Q: Which surface of the target, a SAM-dependent methyltransferase from Bacillota, does this 64-residue minibinder cover?

Target: MISVSKRLQAIVDWIDGTILADIGCDHAYVAIEAIRQKKVLKAYACDIAQGPLNNAKKTIEELGLQDKIECVLMDGISGLSSEVDFVVIAGMGSKTIEMILDNGDCTNRTFLLMPHKDEDSLRKYCMDHHLRIEKERMIHDGNHYYPLMKVSHDLKSTQSLNQTEIFYGKNMQKDQVFYDFMEKEQKKWSMIYQQMPEDKSDLTLQRLKAIQSLSKN

Starting binder: MSSFIEDLLKELSYYFGIDYKDLSDEIDAILRKHGAFNKDDDDITDATHLRVFKDLFDLFQSKQ

Folding the sequences together gives this model.
Amino acid sequence: MISVSKRLQAIVDWIDGTILADIGCDHAYVAIEAIRQKKVLKAYACDIAQGPLNNAKKTIEELGLQDKIECVLMDGISGLSSEVDFVVIAGMGSKTIEMILDNGDCTNRTFLLMPHKDEDSLRKYCMDHHLRIEKERMIHDGNHYYPLMKVSHDLKSTQSLNQTEIFYGKNMQKDQVFYDFMEKEQKKWSMIYQQMPEDKSDLTLQRLKAIQSLSKN
Amino acid sequence: MSSFIEDLLKELSYYFGIDYKDLSDEIDAILRKHGAFNKDDDDITDATHLRVFKDLFDLFQSKQ
């Protein structure tokens, strides 16, 4: 049995499509668990590199799931079948996720995005590219906090994000994991603020104000 | 790279108008000097963060 990380469980919990693509799949644990939990009927485990795909193929065969999970050598989402309605992109920086979305067809698809850094850039990208952020939650796994973002392409979307939402999420679930994260952010940005020169960056002040507004009862 | 150090580098980049990615070798040397290279936030003391901050600030200032 493969072990299920908090990140993996959170991703799979939010899958609600019919045909899944697991982008940058590594061992394809997302595709595997989505099929095992019967969240989807079929999955594609996609990677640009053959090494990760070989790892995925081996794991899928060991579990007897090769009739429901197909491994595909693919650059991002550029070659996805039109039948794929649900796409997971995790384990990457936001710049890489943005390039993948930019180079592919997002039409009629829901995305689960888990950037490991620069999530404010990704939120701004979504606002600017008709990618409506439906909901977010914070995941604490190991020593790190990861946002999970559920996003859909909507050409009619006029979704606007204020600076606080760009920093810390649109429709973010405000649970104990989120408030623990806010406490860590308060400590970090207070230290940065105290050490910067008298003419401190306006951005640092905006960050502290955002944290304060999200920490109130 | 720790999230504290990465956010600090972004703030310094904004403050000085210098992309920290253009200074990657010098930044790595500072991090190694203080034992902060490839460490998570929880593995770096507040004192070490302050020493790293000082050296990074001096680095960026020297490039103006």

A: Mainly a helix bearing K188, W189, M191, I192 and Q195, and the following loop with M196 and P197. The binder's first and third helices lie over this patch. Every structure and verdict on binding here is predicted from a model, not measured.

Q: What does L to K at position 12 do?

A: L12, in the binder's first helix, rests against the target's M196. The predicted effect is negative. The model cannot place this design reliably, perhaps because a charge suits the nonpolar methionine poorly.

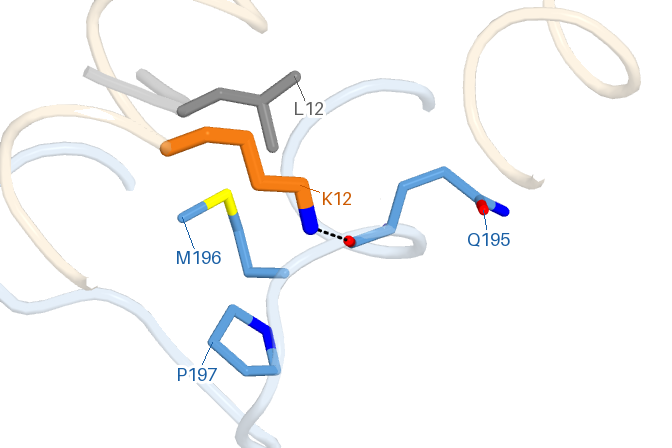
L to K at position 12 near target M196, with the old side chain gray, the new one orange and target residues blue. In every panel, a dashed line is a polar contact in that particular model; some don't hold up in repeat predictions, and the text doesn't count them.

Q: And F to Y at position 4?

A: F4, early in that helix, touches target K188, M191 and I192. The design far outperforms the start in silico and becomes the best design so far. Y4 gives up I192, which binder L8 takes over, while binder H49 and F53 reach M191. The hydroxyl shows no hydrogen bond to the target, so the gain may come from this repacking.

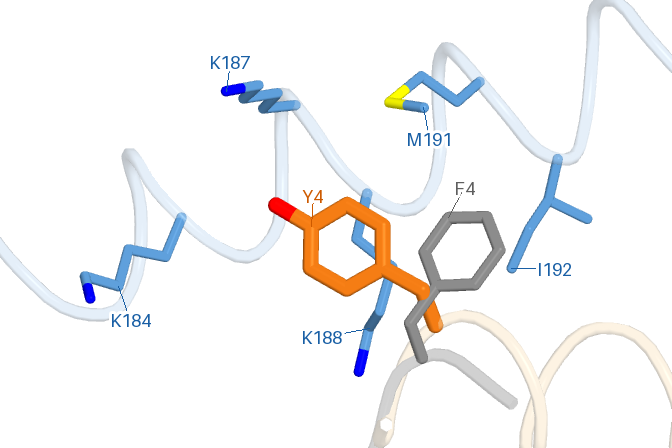
F to Y at position 4, with target K188, M191 and I192.

Q: With Y4 in place, what about D to P at position 42?

A: D42, in a binder loop, forms a salt bridge with target K184. The design is far less likely to bind, by the model. Proline finds no lasting contact, and binder Y4 leaves target M191. The lost charge or a stiffened loop could be responsible.

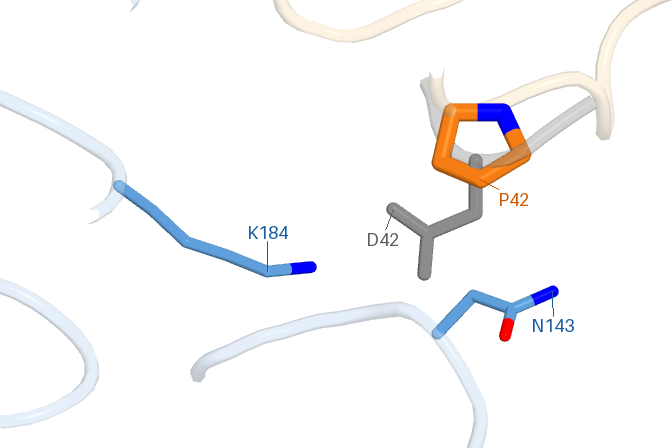
D to P at position 42, with target N143 and K184.

Q: What of Y to I at position 4, D to L at position 7 and D to W at position 46?

A: Y4 lies against target K188 and M191, while D7 pairs with K188 and D46, in the third helix, with K187. The predicted effect is strongly negative. No dependable arrangement emerges. Removing both acids may matter, but the mutations cannot be judged separately.

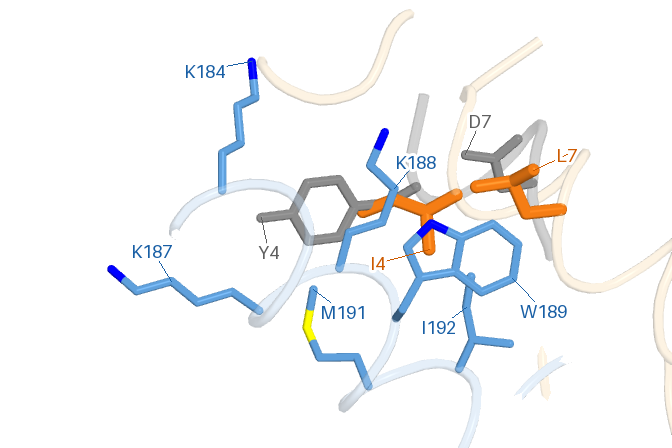
Y to I at position 4 and D to L at position 7, with target K188, W189 and M191.

Q: How does Y to R at position 15 fare?

A: Y15, in the first helix, touches target M196 and P197 and hydrogen-bonds to D199. The design underperforms badly in silico. Arginine gains a salt bridge to D199 but loses P197. A long, charged side chain may fit this partly nonpolar loop poorly.

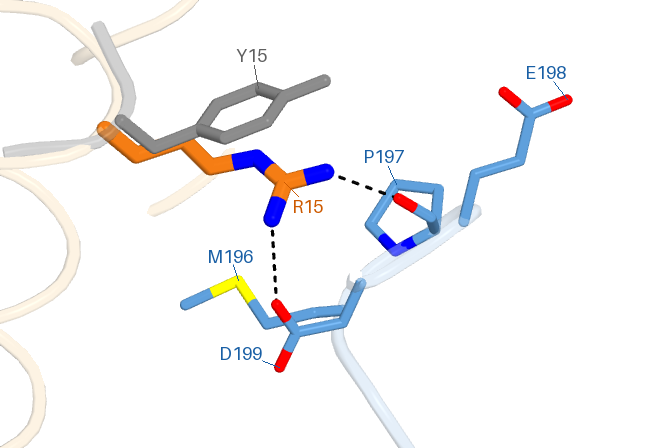
Y to R at position 15, with target M196, P197 and D199.

Q: And F to E at position 53?

A: F53, in the third helix, covers target M191, I192 and Q195. By the model, binding becomes much less likely. The binder's placement is uncertain, plausibly because an acid now faces a largely hydrophobic surface.

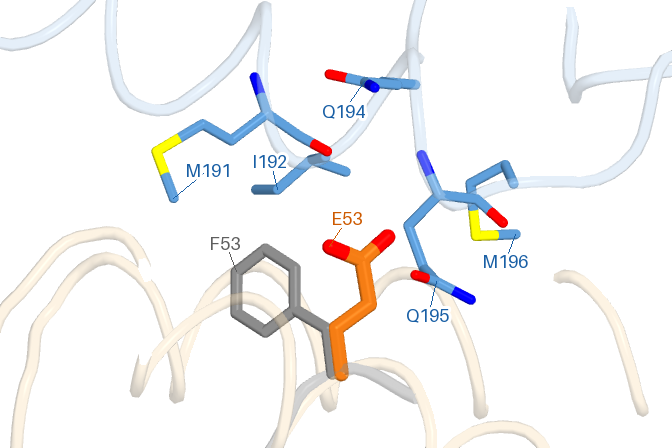
F to E at position 53, overlaid on the earlier design's pose, with target M191, I192 and Q195.

Q: What about E to F at position 11?

A: E11, in the first helix, lies along target W189, I192 and M196 and hydrogen-bonds to S201 and T204. The predicted effect is negative. The ring keeps the nonpolar contacts without those bonds, and binder L12 and Y15 lose contacts with the target loop. It may disturb its neighbors, though the contacts leave the cause unclear.

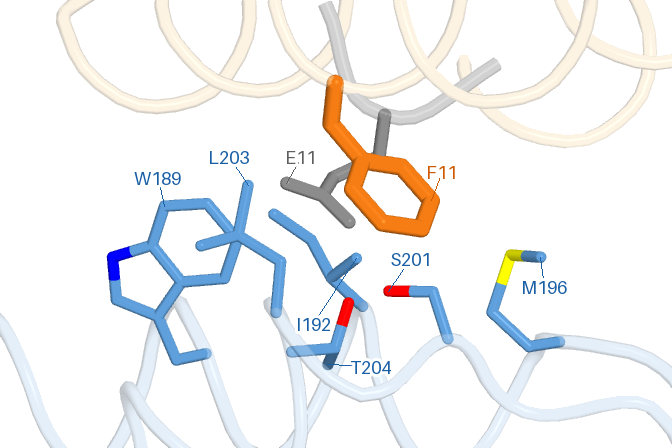
E to F at position 11, with target W189, I192, M196 and T204.

Q: And S to D at position 3?

A: S3, near the binder's N-terminus, hydrogen-bonds to target K188. The design underperforms by a wide margin in silico. Aspartate only grazes target H144 and K188, and binder L8 and F53 lose I192. An opposite charge nearby apparently does not guarantee a salt bridge.

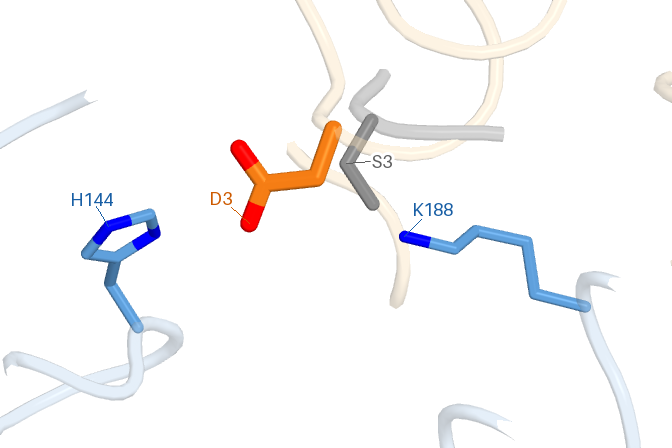
S to D at position 3, with target H144 and K188.

Q: What about L to P at position 8, Y to F at position 15 and D to E at position 40?

A: L8 touches target I192, Y15 hydrogen-bonds to D199, and loop residue D40 to N143. The design is much less likely to bind, by the model. It has no reliable placement. Proline may disrupt the first helix, although its effect is not isolated.

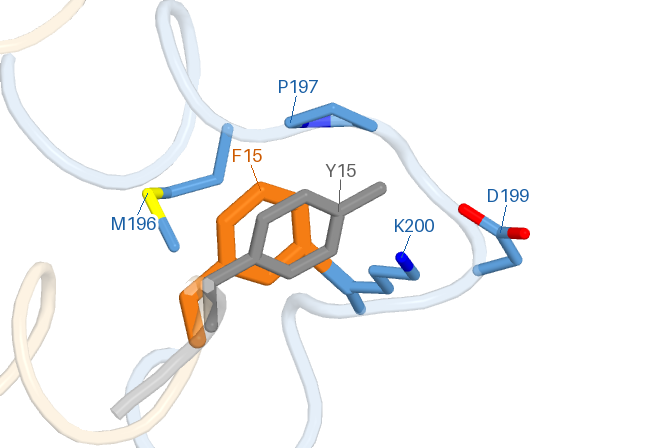
Y to F at position 15, with target M196, P197 and D199.

Q: And D to I at position 7, L to I at position 50 and F to E at position 53?

A: D7 meets target K188 and W189, while L50 and F53 both touch M191. The predicted effect is strongly negative. The model finds no convincing complex. The mutation at position 53 does that alone, so little follows about the others.

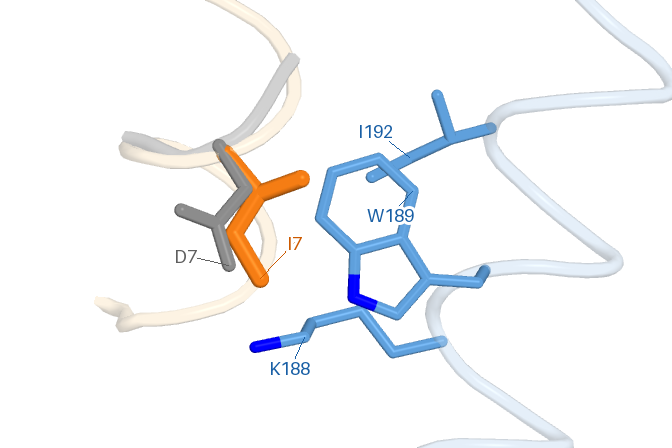
D to I at position 7, overlaid on the earlier design's pose, with target K188 and W189.

Q: What does E to Y at position 11 do?

A: E11 has its nonpolar contacts and its bonds to target S201 and T204. The predicted effect is about neutral, so E11 stays. Tyrosine meets target W189 and L203, and binder Y14 also reaches L203, possibly offsetting the lost bonds.

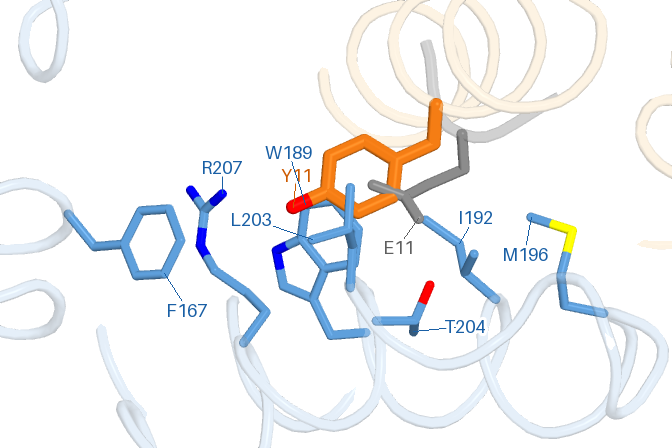
E to Y at position 11, with target W189, L203 and T204.

Q: And D to Y at position 40?

A: D40 hydrogen-bonds to target N143. The design performs about equally in silico and is not kept. Tyrosine leans on target H144 instead, seemingly an even trade.

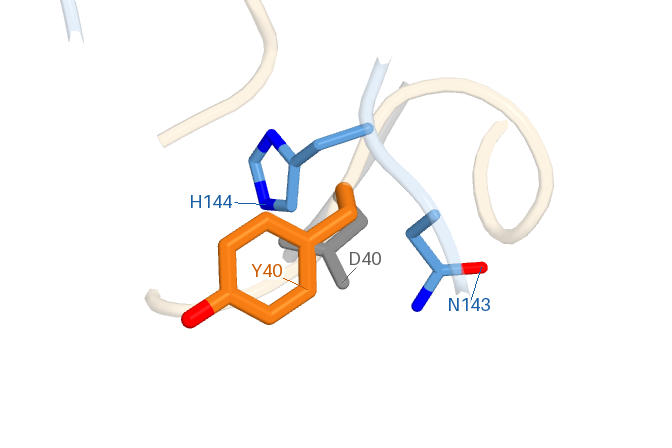
D to Y at position 40, with target N143 and H144.

Q: How about L to Y at position 8?

A: L8 touches target I192. The design is more likely to bind, by the model, and becomes the best design so far. Y8 keeps I192, extends to Q195 and M196, and hydrogen-bonds to the Q195 backbone. Its longer reach and polar tip probably explain the gain.

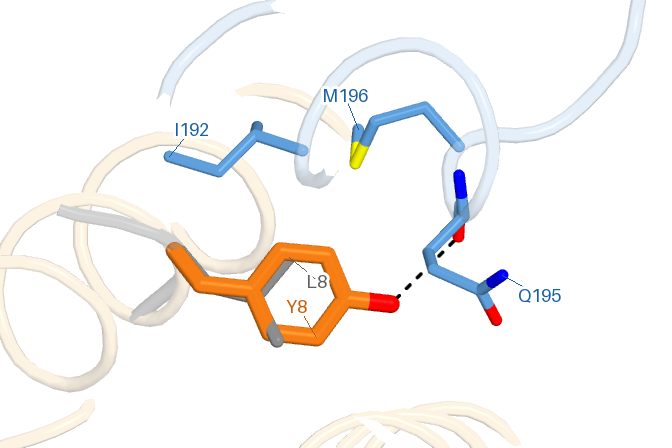
L to Y at position 8, with target I192, Q195 and M196.

Q: Building on that, what of Y to A at position 15, F to Y at position 16 and I to T at position 44?

A: Y15 contacts target M196, P197 and D199, whereas F16 and I44 have no consistent target partner. The predicted effect is positive, making this the best design so far. A15 touches target K200, Y16 meets P197 and K200, and T44, in a loop, stays unengaged. Y16 may take over the hold on P197, but no single mutation can be credited.

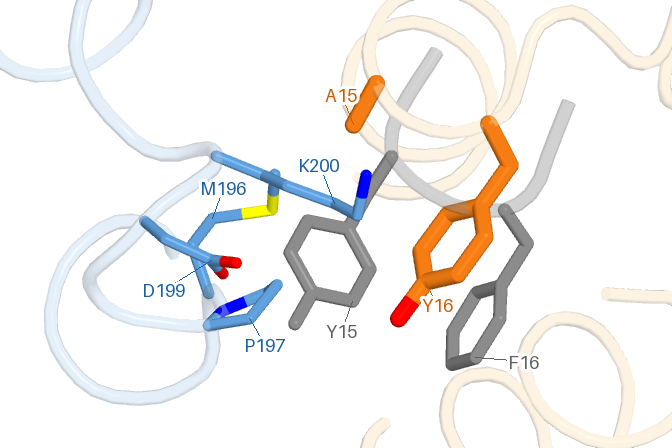
Y to A at position 15 and F to Y at position 16, with target P197, D199 and K200.

Q: And Y to S at position 14?

A: Y14, in the first helix, rests on target L203. Predicted binding is about unchanged, and Y14 stays. Serine only brushes L203, suggesting this contact contributes little.

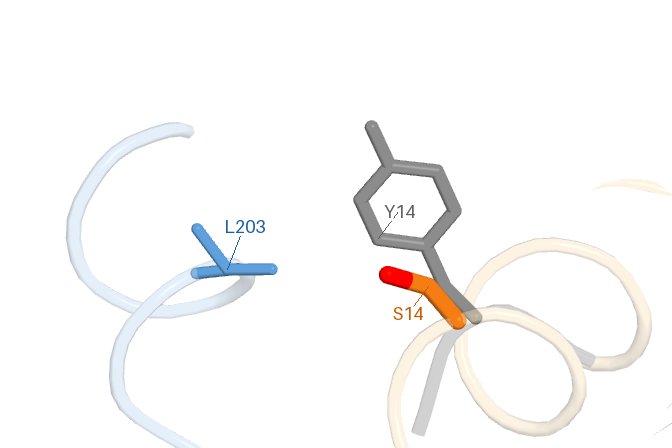
Y to S at position 14, with target L203.

Q: What about E to V at position 11?

A: E11 now touches target W189 and M196 and hydrogen-bonds to T204. The design comes out roughly level in silico, so E11 remains. Valine keeps W189 and M196, which suggests the hydrogen bonds are dispensable.

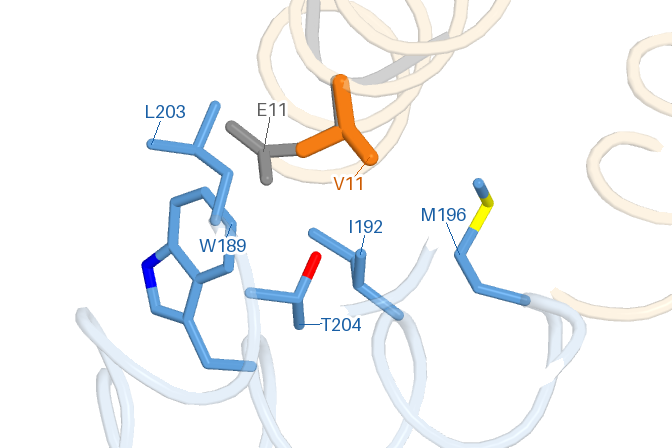
E to V at position 11, with target W189, M196 and T204.

Q: Which design is best overall?

A: The one carrying Y4, Y8, A15, Y16 and T44. It far outperforms the start in silico, and its interface is confidently predicted.

Its sequence: MSSYIEDYLKELSYAYGIDYKDLSDEIDAILRKHGAFNKDDDDTTDATHLRVFKDLFDLFQSKQ

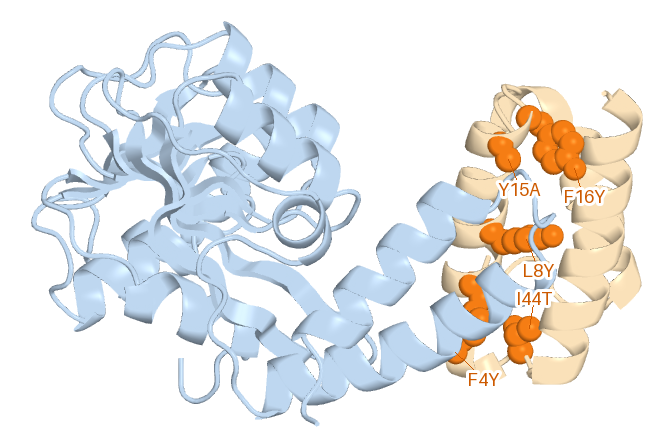
The whole final complex, with the target pale blue, the binder pale orange and side chains that differ from the start as orange spheres.

Q: What does this target want from a binder?

A: The predictions favor aromatic and nonpolar cover over target M191, I192, M196 and P197: tyrosines at binder positions 4 and 8, supported by L12, L50, F53 and F57. Y16 with a small residue at position 15 is favored as part of a combined change. Around this core, binder S3 and D7 engage target K188, D46 pairs with K187, and K10 with D118. Positions 14 and 40 appear tolerant, and position 11 accepts glutamate, tyrosine or valine better than phenylalanine.

The predictions disfavor lysine at position 12, arginine at 15 and glutamate at 53, all charges brought against the hydrophobic patch, along with aspartate at position 3 and proline at 42.